Redesigning a minibinder against a bacterial heme-binding protein

The starting design is a helical minibinder of 87 residues that rests its first, third and fourth helices against its target, a bacterial heme-binding protein.

Target sequence: MRSKFVLSSEDVQKIVAACKLKVAACQCAATIAVVDEAGNLLYLERMDGPGPMSVEVATGKARTAALTRQATKVSEDRLKNRMGFLSVSGFVPLQGGVPVTWQGQCVGGIGISGGPTPEIDEQIAAAGLAPFAAQA

Starting design: SDAFAEFLRFLQDHYGYAQEPFFRGDADNAEILRRVIENLLRNLRRFRPILRFARREDPDSESLEEIERAADRLLRRAERLARRMND

Here is the predicted structure of the unmutated complex.
Amino acid sequence: MRSKFVLSSEDVQKIVAACKLKVAACQCAATIAVVDEAGNLLYLERMDGPGPMSVEVATGKARTAALTRQATKVSEDRLKNRMGFLSVSGFVPLQGGVPVTWQGQCVGGIGISGGPTPEIDEQIAAAGLAPFAAQA
Amino acid sequence: SDAFAEFLRFLQDHYGYAQEPFFRGDADNAEILRRVIENLLRNLRRFRPILRFARREDPDSESLEEIERAADRLLRRAERLARRMND
């Protein structure tokens, strides 16, 4: 039997609060998704503004980041040469997702969609990592 | 121009799949081929609206434009192969 770190509901609230501070600083709106290390949904919120497709896109970015253990921009950069990546159900290999790491272990993923640009989506996702930066 | 040869090139181009053991034109392999094509078609069709949504977020992205063109070309090839397998 092995033990592992898992995100608590309190940890998820810290992530979301940090993401929302960045959303406010950017004077925008977004859809925020947080998943565990297996890609299971822990939190989803669509703010006013982003269209309904942003729900699936944010969730898919979070899942892609958690399961690949990489920012989804990396997956996007590889996609044109590896279109078979699209055969993985529920993946959205597009910029705006980041993995959550604690003491060297991936514990989840954050996905953002519906912001002004994919770069800002990624910055909002990355802001959610700040509560854990000392022990990532 | 054999559908199998076109499909094997397609697998090599897009999946990096090694071809040598998979197809010699056997009937049993035709069923496997059909299922792989149908799965690819389903995933490409599901991805297109996601990609259009992403392009609305970044309409000047050369990366997303290239991805869309590649996905559309792949979809057309997969649809053509699927029709040939049903004939």
């Amino acid at each position: 039997m092995r033990s592992k770190f898992v995100l608590s509901s309190e940890d998820v609230q810290k992530i979301v609060a940090a993401c929302k501070l960045k959303v406010a600083a950017c004077q925008c709106a977004a859809t925020i998704a947080v998943v565990d290390e297996a890609g299971n949904l822990l939190y989803l919120e669509r703010m006013d503004g982003p269209g309904p497709m942003s729900v699936e896109v944010a969730t898919g970015k979070a899942r892609t980041a958690a399961l690949t253990r990489q920012a989804t921009k990396v997956s996007e950069d590889r996609l044109k040469n590896r279109m078979g990546f699209l055969s993985v159900s529920g993946f959205v290999p597009l910029q705006g997702g980041v993995p959550v790491t604690w003491q060297g272990q991936c514990v989840g993923g954050i996905g953002i969609s519906g912001g002004p640009t994919p770069e800002i989506d990624e910055q909002i996702a990355a802001a959610g990592l700040a509560p854990f930066a000392a022990q990532a | 121009s054999d559908a199998f040869a076109e499909f094997l090139r397609f697998l090599q181009d897009h999946y990096g799949y090694a071809q040598e053991p998979f197809f010699r034109g056997d009937a049993d392999n035709a069923e496997i081929l059909r299922r792989v094509i149908e799965n690819l078609l389903r995933n490409l069709r599901r991805f297109r609206p996601i990609l259009r949504f992403a392009r609305r977020e970044d309409p000047d992205s050369e990366s997303l434009e290239e991805i869309e063109r590649a996905a559309d070309r792949l979809l057309r090839r997969a649809e053509r192969l699927a029709r040939r397998m049903n004939d």

Binder helix 3 lays F47, I50 and F53 along a largely nonpolar stretch of the target, while its R46 pairs with target E56. Binder E57 and D58 lie near target P118, E119 and D121. Helix 4 meets target E76, L79, K80 and M83, and helix 1 reaches the area around target G84. The structures and binding effects described here, however plausible, are computed predictions and have not been measured.

Each variant is built on the best design so far, called the parent, and compared with it. All swaps are in the binder.

1. Q: What happens with F47S, in helix 3?

A: The swap is predicted to impair binding, and the parent stays. Binder F47 nestles against target L79, L86, P93 and L94, whereas the serine variant cannot be placed on the target with confidence. A small polar side chain is probably a poor substitute for a ring that covers this hydrophobic patch.

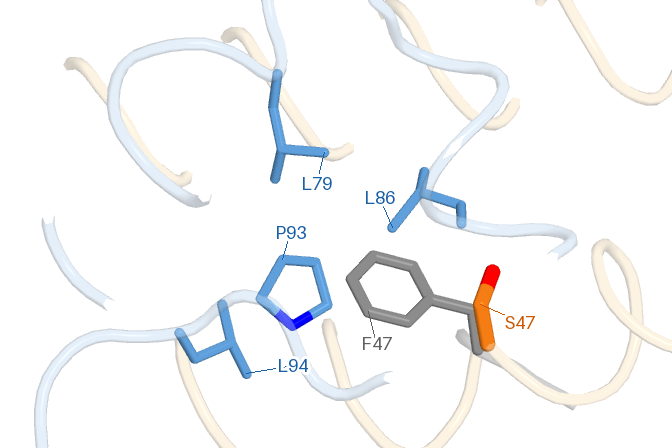
Binder swap F47S, with the old side chain in gray, the new one in orange, and target L79, L86, P93 and L94 in blue. In every panel, a dashed line is a polar contact in that particular model; a bond that most other predictions lack is treated as absent in the text.

2. Q: How does N43G fare, one turn earlier in the same helix?

A: It is favored by the calculation, and the variant becomes the parent. The asparagine leans on target L86 and S87, while glycine only grazes L86. Reduced contact does not readily explain a gain, though removing a polar amide from beside a leucine may let the surfaces settle together more easily.

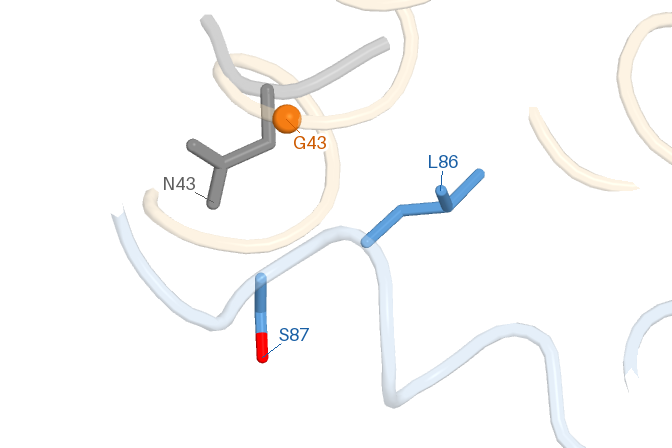
Binder swap N43G beside target L86 and S87.

3. Q: What does S61R do in the loop between helices 3 and 4?

A: This variant underperforms in silico and is dropped. Serine has no consistent partner, while arginine forms salt bridges with target E76 and E119 and a hydrogen bond to target Q95, but also approaches the target's positive K73. Elsewhere, binder Y15 gains contact with target S87, and hydrogen bonds disappear between binder S63 and target E76 and between the backbones of binder H14 and target M83. The repulsion and lost bonds may offset the new attractions.

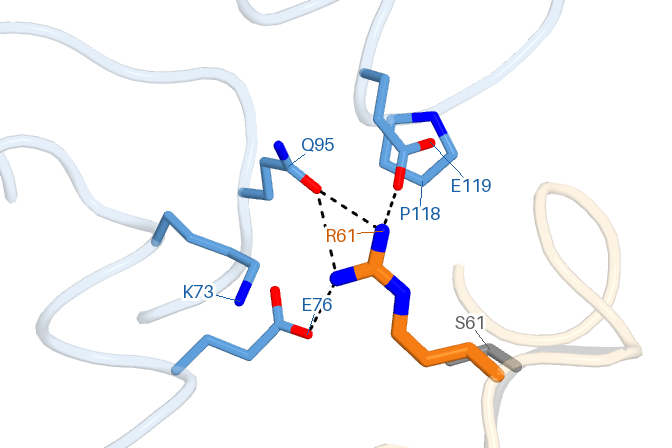
Binder swap S61R among target K73, E76, Q95, P118 and E119.

4. Q: What comes of replacing a helix 3 proline, with P49L?

A: The swap is predicted to destabilize the complex greatly, so proline stays. Either residue merely brushes target M53, and binder I67 even gains contact with target E76, so the contacts leave the result unexplained. Proline often bends a helix, and this one may shape how helix 3 meets the target.

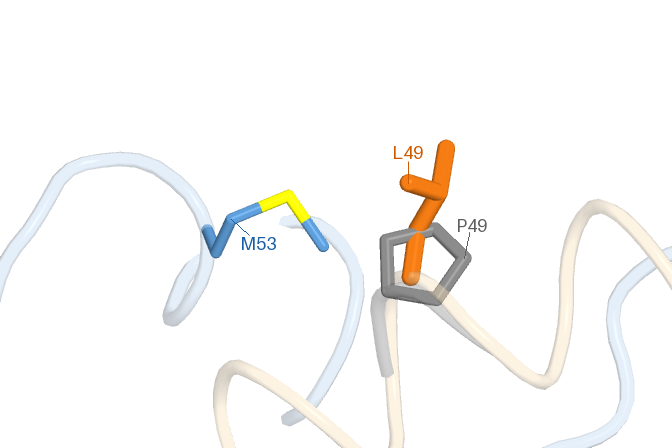
Binder swap P49L near target M53.

5. Q: How do H14E, L44M and S63N, in helices 1, 3 and 4, work together?

A: The combination is disfavored by the calculation, and none of it is kept. Binder H14 has backbone hydrogen bonds to target M83 and G84, which fade to light contact with glutamate. Binder M44 sits more fully against target L86 than leucine does, and binder N63 extends serine's hydrogen bonding from target E76 to D77 and K80 as well. The lost backbone pairing may outweigh these gains, but no swap is tested alone.

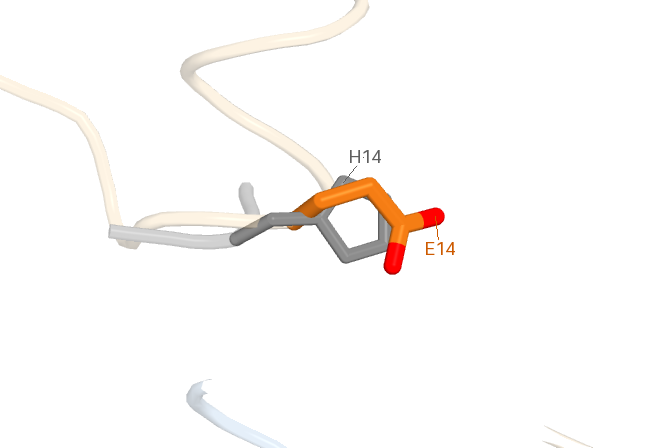
Binder swap H14E, with no target residue close enough to be drawn.

6. Q: What is the effect of E57Q, at the end of helix 3?

A: It is predicted to improve binding and is carried forward. In the parent, glutamate holds its negative charge near target D121. Glutamine, similar in size but neutral, hydrogen bonds to that aspartate and to the backbone of target G115 and T117, and rests against target T117 and P118. Turning a repulsion into hydrogen bonds likely explains the gain, even though binder F47 loses contact with target P93.

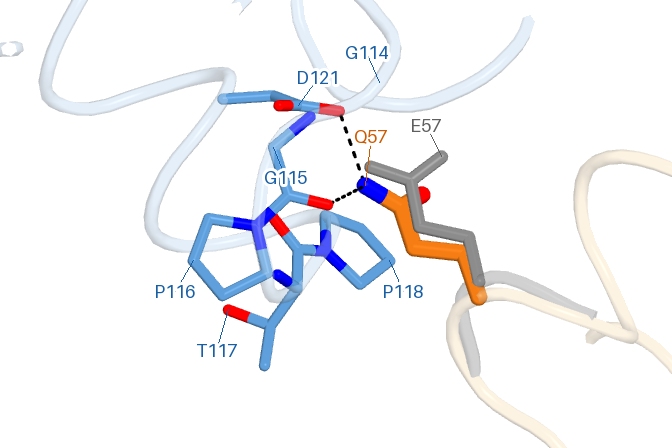
Binder swap E57Q beside target G114 through P118 and D121.

7. Q: What about A54S in helix 3, D58E in the following loop and I67E in helix 4?

A: The calculation strongly disfavors this set, and the parent stands. Before the swaps, binder A54 skims target L94, binder D58 lies against target P118, and binder I67 against target L79. Afterward, no reliable arrangement of the complex emerges. Placing a charge against that leucine is a plausible cause, although the other swaps could share the blame.

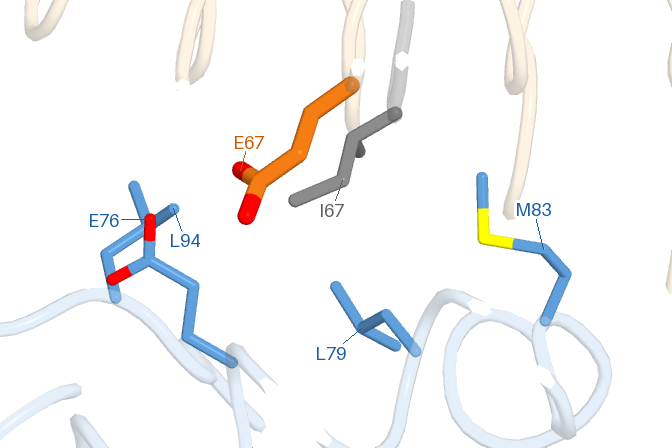
Binder swap I67E with target E76, L79, M83 and L94.

8. Q: How does the loop respond to D58A alone?

A: Predicted binding is essentially unchanged, so aspartate stays. Alanine meets target P118 as aspartate does, which suggests that this contact has little need for the carboxylate.

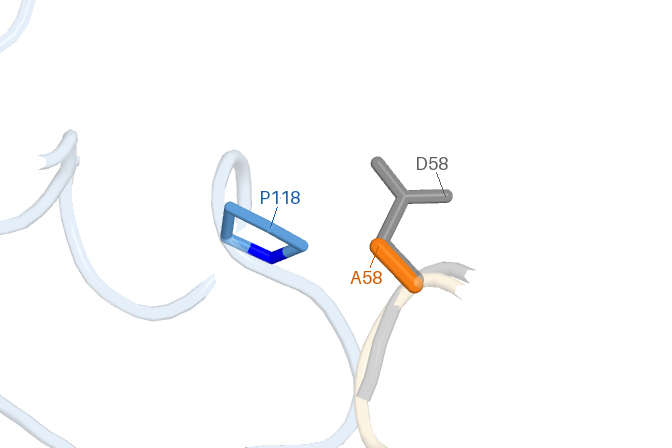
Binder swap D58A next to target P118.

9. Q: And D58L, at the same position?

A: Leucine is predicted to impair binding and is not adopted. It too rests on target P118, so the contacts offer no explanation. Since alanine is tolerated, losing the charge is an unlikely cause; a bulky hydrophobic side chain may simply suit this loop less well.

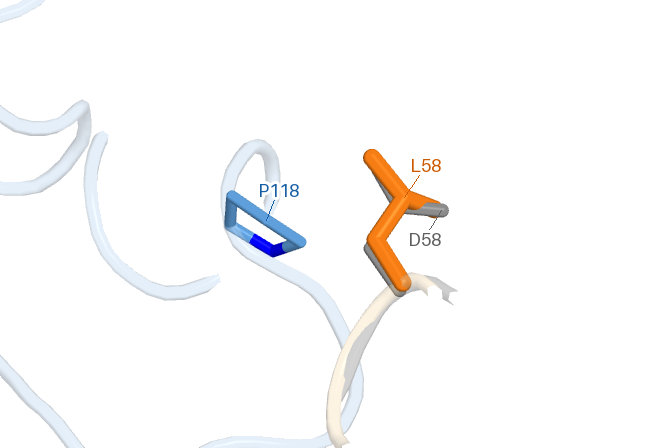
Binder swap D58L next to target P118.

10. Q: What does A70K do in helix 4?

A: The variant ties with the parent in silico and is set aside. Alanine lightly touches target K80 and M83. Lysine lies along target K80 and hydrogen bonds to its backbone, and binder S63 and I67 also pick up contacts with that residue. The cost of holding a flexible lysine in place may cancel these additions.

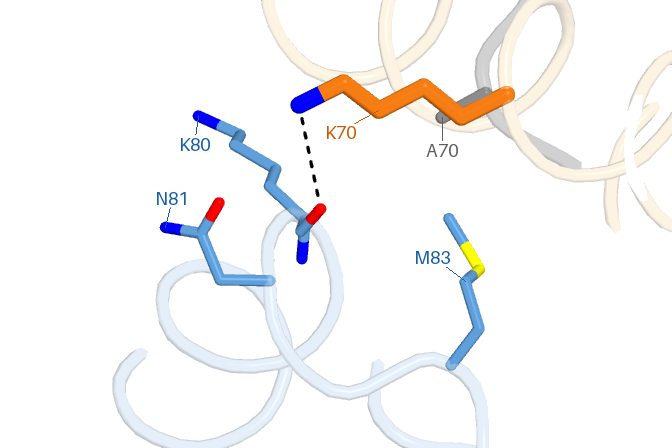
Binder swap A70K with target K80, N81 and M83.

11. Q: How does the neighboring swap A71L fare?

A: The calculation shows no clear preference, and the parent is retained. Alanine fits against target M83, while the larger leucine makes only glancing contact with target M83 and L86. Binder F47 regains its contact with target P93, so the small shifts in packing may balance out.

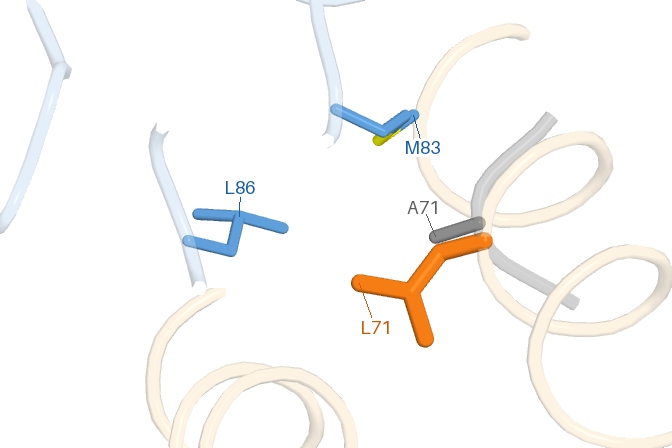
Binder swap A71L with target M83 and L86.

12. Q: What happens when F53Y adds a hydroxyl in helix 3?

A: The predicted stability of the complex stays about the same, and phenylalanine remains. Both rings sit against target M53, S54 and V57. Tyrosine adds a hydrogen bond to target S113, but binder I50 loses contact with target V57, which may make this an even trade.

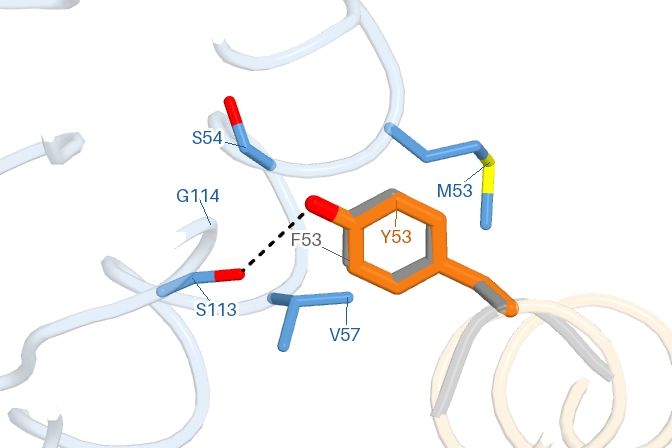
Binder swap F53Y among target M53, S54, V57, S113 and G114.

13. Q: What happens when Y15F removes a hydroxyl in helix 1?

A: The swap is neutral in the calculation and is not kept. Either ring lies on target G84, where the lack of a side chain leaves the backbone accessible. The hydroxyl appears to contribute little in this parent.

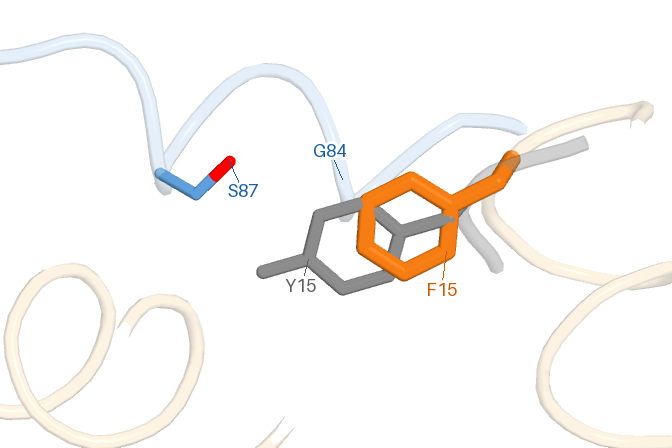
Binder swap Y15F near target G84 and S87.

14. Q: How does Y15M in helix 1 combine with A71L and L74S in helix 4?

A: Together they are predicted to stabilize the complex, and all three enter the parent. The positions keep their partners: target G84 for binder M15, and target M83 for binder L71 and S74. The gains appear elsewhere, as binder H14 and L44 settle against target M83 and binder F47 recovers target P93. This suggests a better overall fit around the target's methionine. No single swap can take the credit, and A71L alone makes no clear difference.

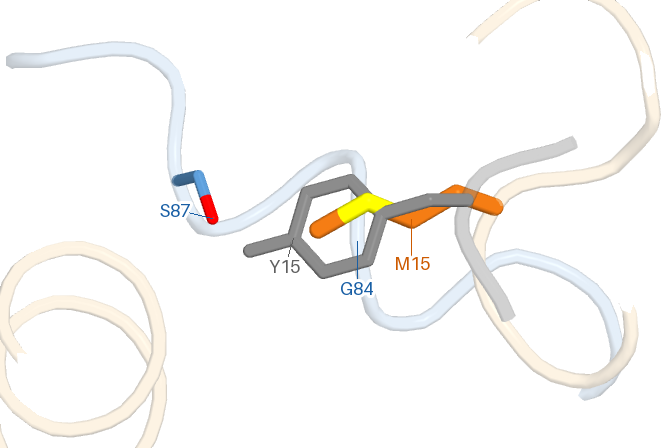
Binder swap Y15M near target G84 and S87.

15. Q: What follows from L44I and Q57N in helix 3, with D58F in the loop?

A: The variant underperforms its parent in silico and is discarded. Binder position 44 trades its contact with target M83 for a faint one with target L86. The shorter asparagine loses glutamine's hydrogen bonds to target G115, T117 and D121 and finds no lasting partner. Binder F58 keeps aspartate's contact with target P118 and adds T117, while helix 4 gains contacts with target E76 and K80. The lost hydrogen bonds are a likely cause, though the swaps cannot be separated.

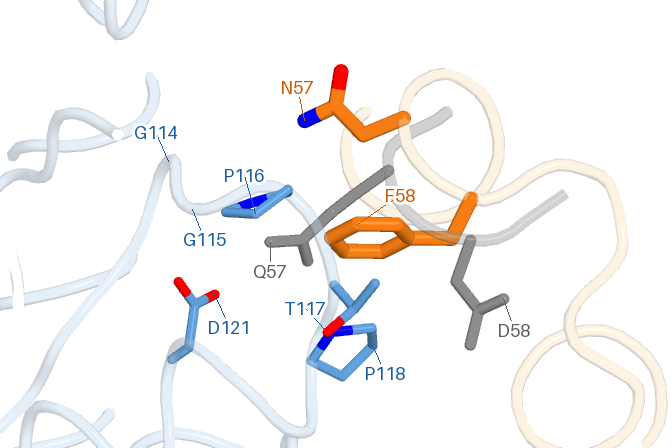
Binder swaps Q57N and D58F beside target G114 through P118 and D121.

16. Q: What does the loop swap S61R do on the current parent?

A: This time predicted binding hardly moves, and serine stays. Where serine has no regular contact, arginine again reaches target E76, E119 and Q95, and now also leans on target P118. It still sits near target K73 and still costs binder S63 its bond to target E76. Binder H14 loses nothing here, which may be why the trade comes out even on this parent.

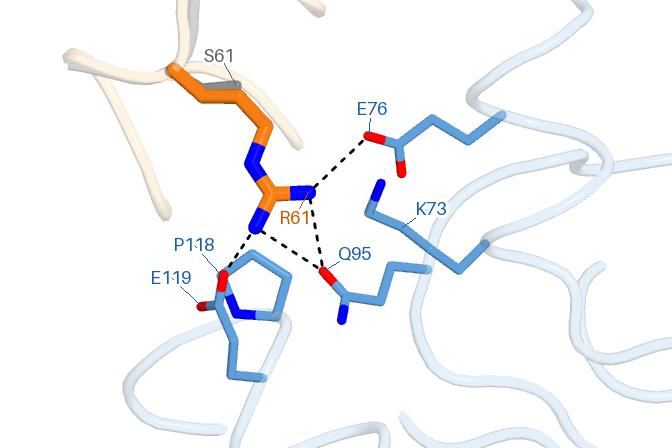
Binder swap S61R among target K73, E76, Q95, P118 and E119.

17. Q: What is the effect of L8A, in helix 1?

A: The calculation rates it about level with the parent, which is retained. Neither leucine nor alanine makes sustained contact with the target, so the position probably matters little to the interface.

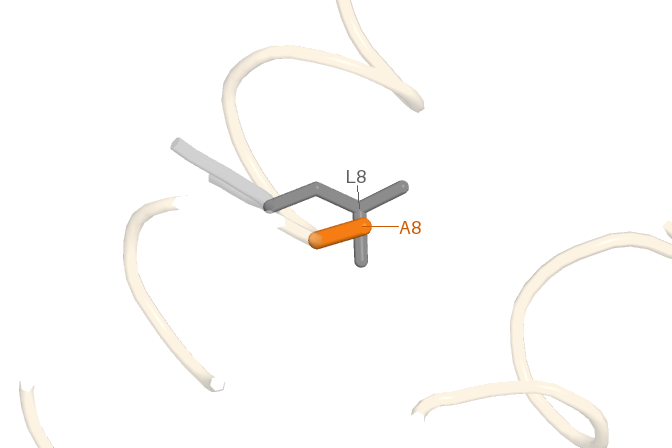
Binder swap L8A, with no target residue close enough to be drawn.

The best design overall is variant 14, which carries Y15M, N43G, E57Q, A71L and L74S. It far outperforms the starting design in silico, and its interface is predicted with confidence.

Final design: SDAFAEFLRFLQDHMGYAQEPFFRGDADNAEILRRVIENLLRGLRRFRPILRFARRQDPDSESLEEIERALDRSLRRAERLARRMND

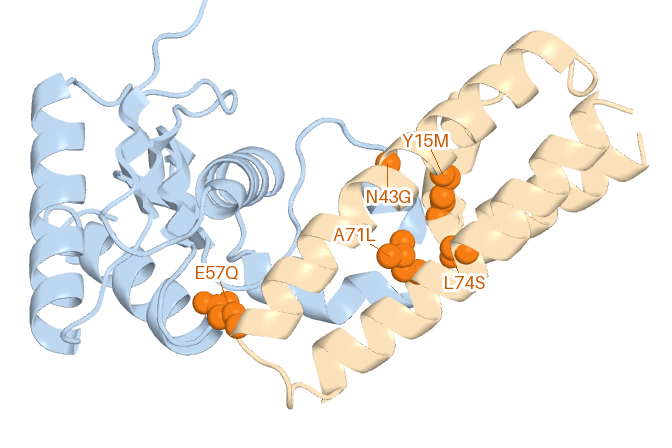
The whole final complex, with the target in pale blue, the binder in pale orange and the side chains that differ from the start as orange spheres.

What does this target want from a binder? The predictions favor a hydrophobic center, with a large nonpolar side chain such as binder F47 over target L79, L86, P93 and L94. Around it, binder I50 covers target V92, binder I67 covers target L79, and either phenylalanine or tyrosine at binder position 53 serves against target M53, S54 and V57. They also favor a close fit around target M83, supplied jointly by binder H14, L44, L71 and S74, with binder M15 on the adjacent target G84.

Among polar contacts, the clearest preference is for glutamine at binder position 57, a neutral hydrogen bond donor long enough to reach target D121 and the nearby loop backbone. The best design also keeps binder R46 paired with target E56, binder S63 with target E76, and the backbone of binder H14 with target G84. Glycine is preferred to asparagine at binder position 43, and proline strongly to leucine at 49.

The calculations argue against a small polar residue at binder position 47, a negative charge at 57 and leucine at 58. Less certainly, since these come with other swaps, they discourage a charge at binder position 67 and a shorter amide at 57. Extra contacts alone are not enough: arginine at binder position 61, lysine at 70 and tyrosine at 53 all add bonds without improving predicted binding.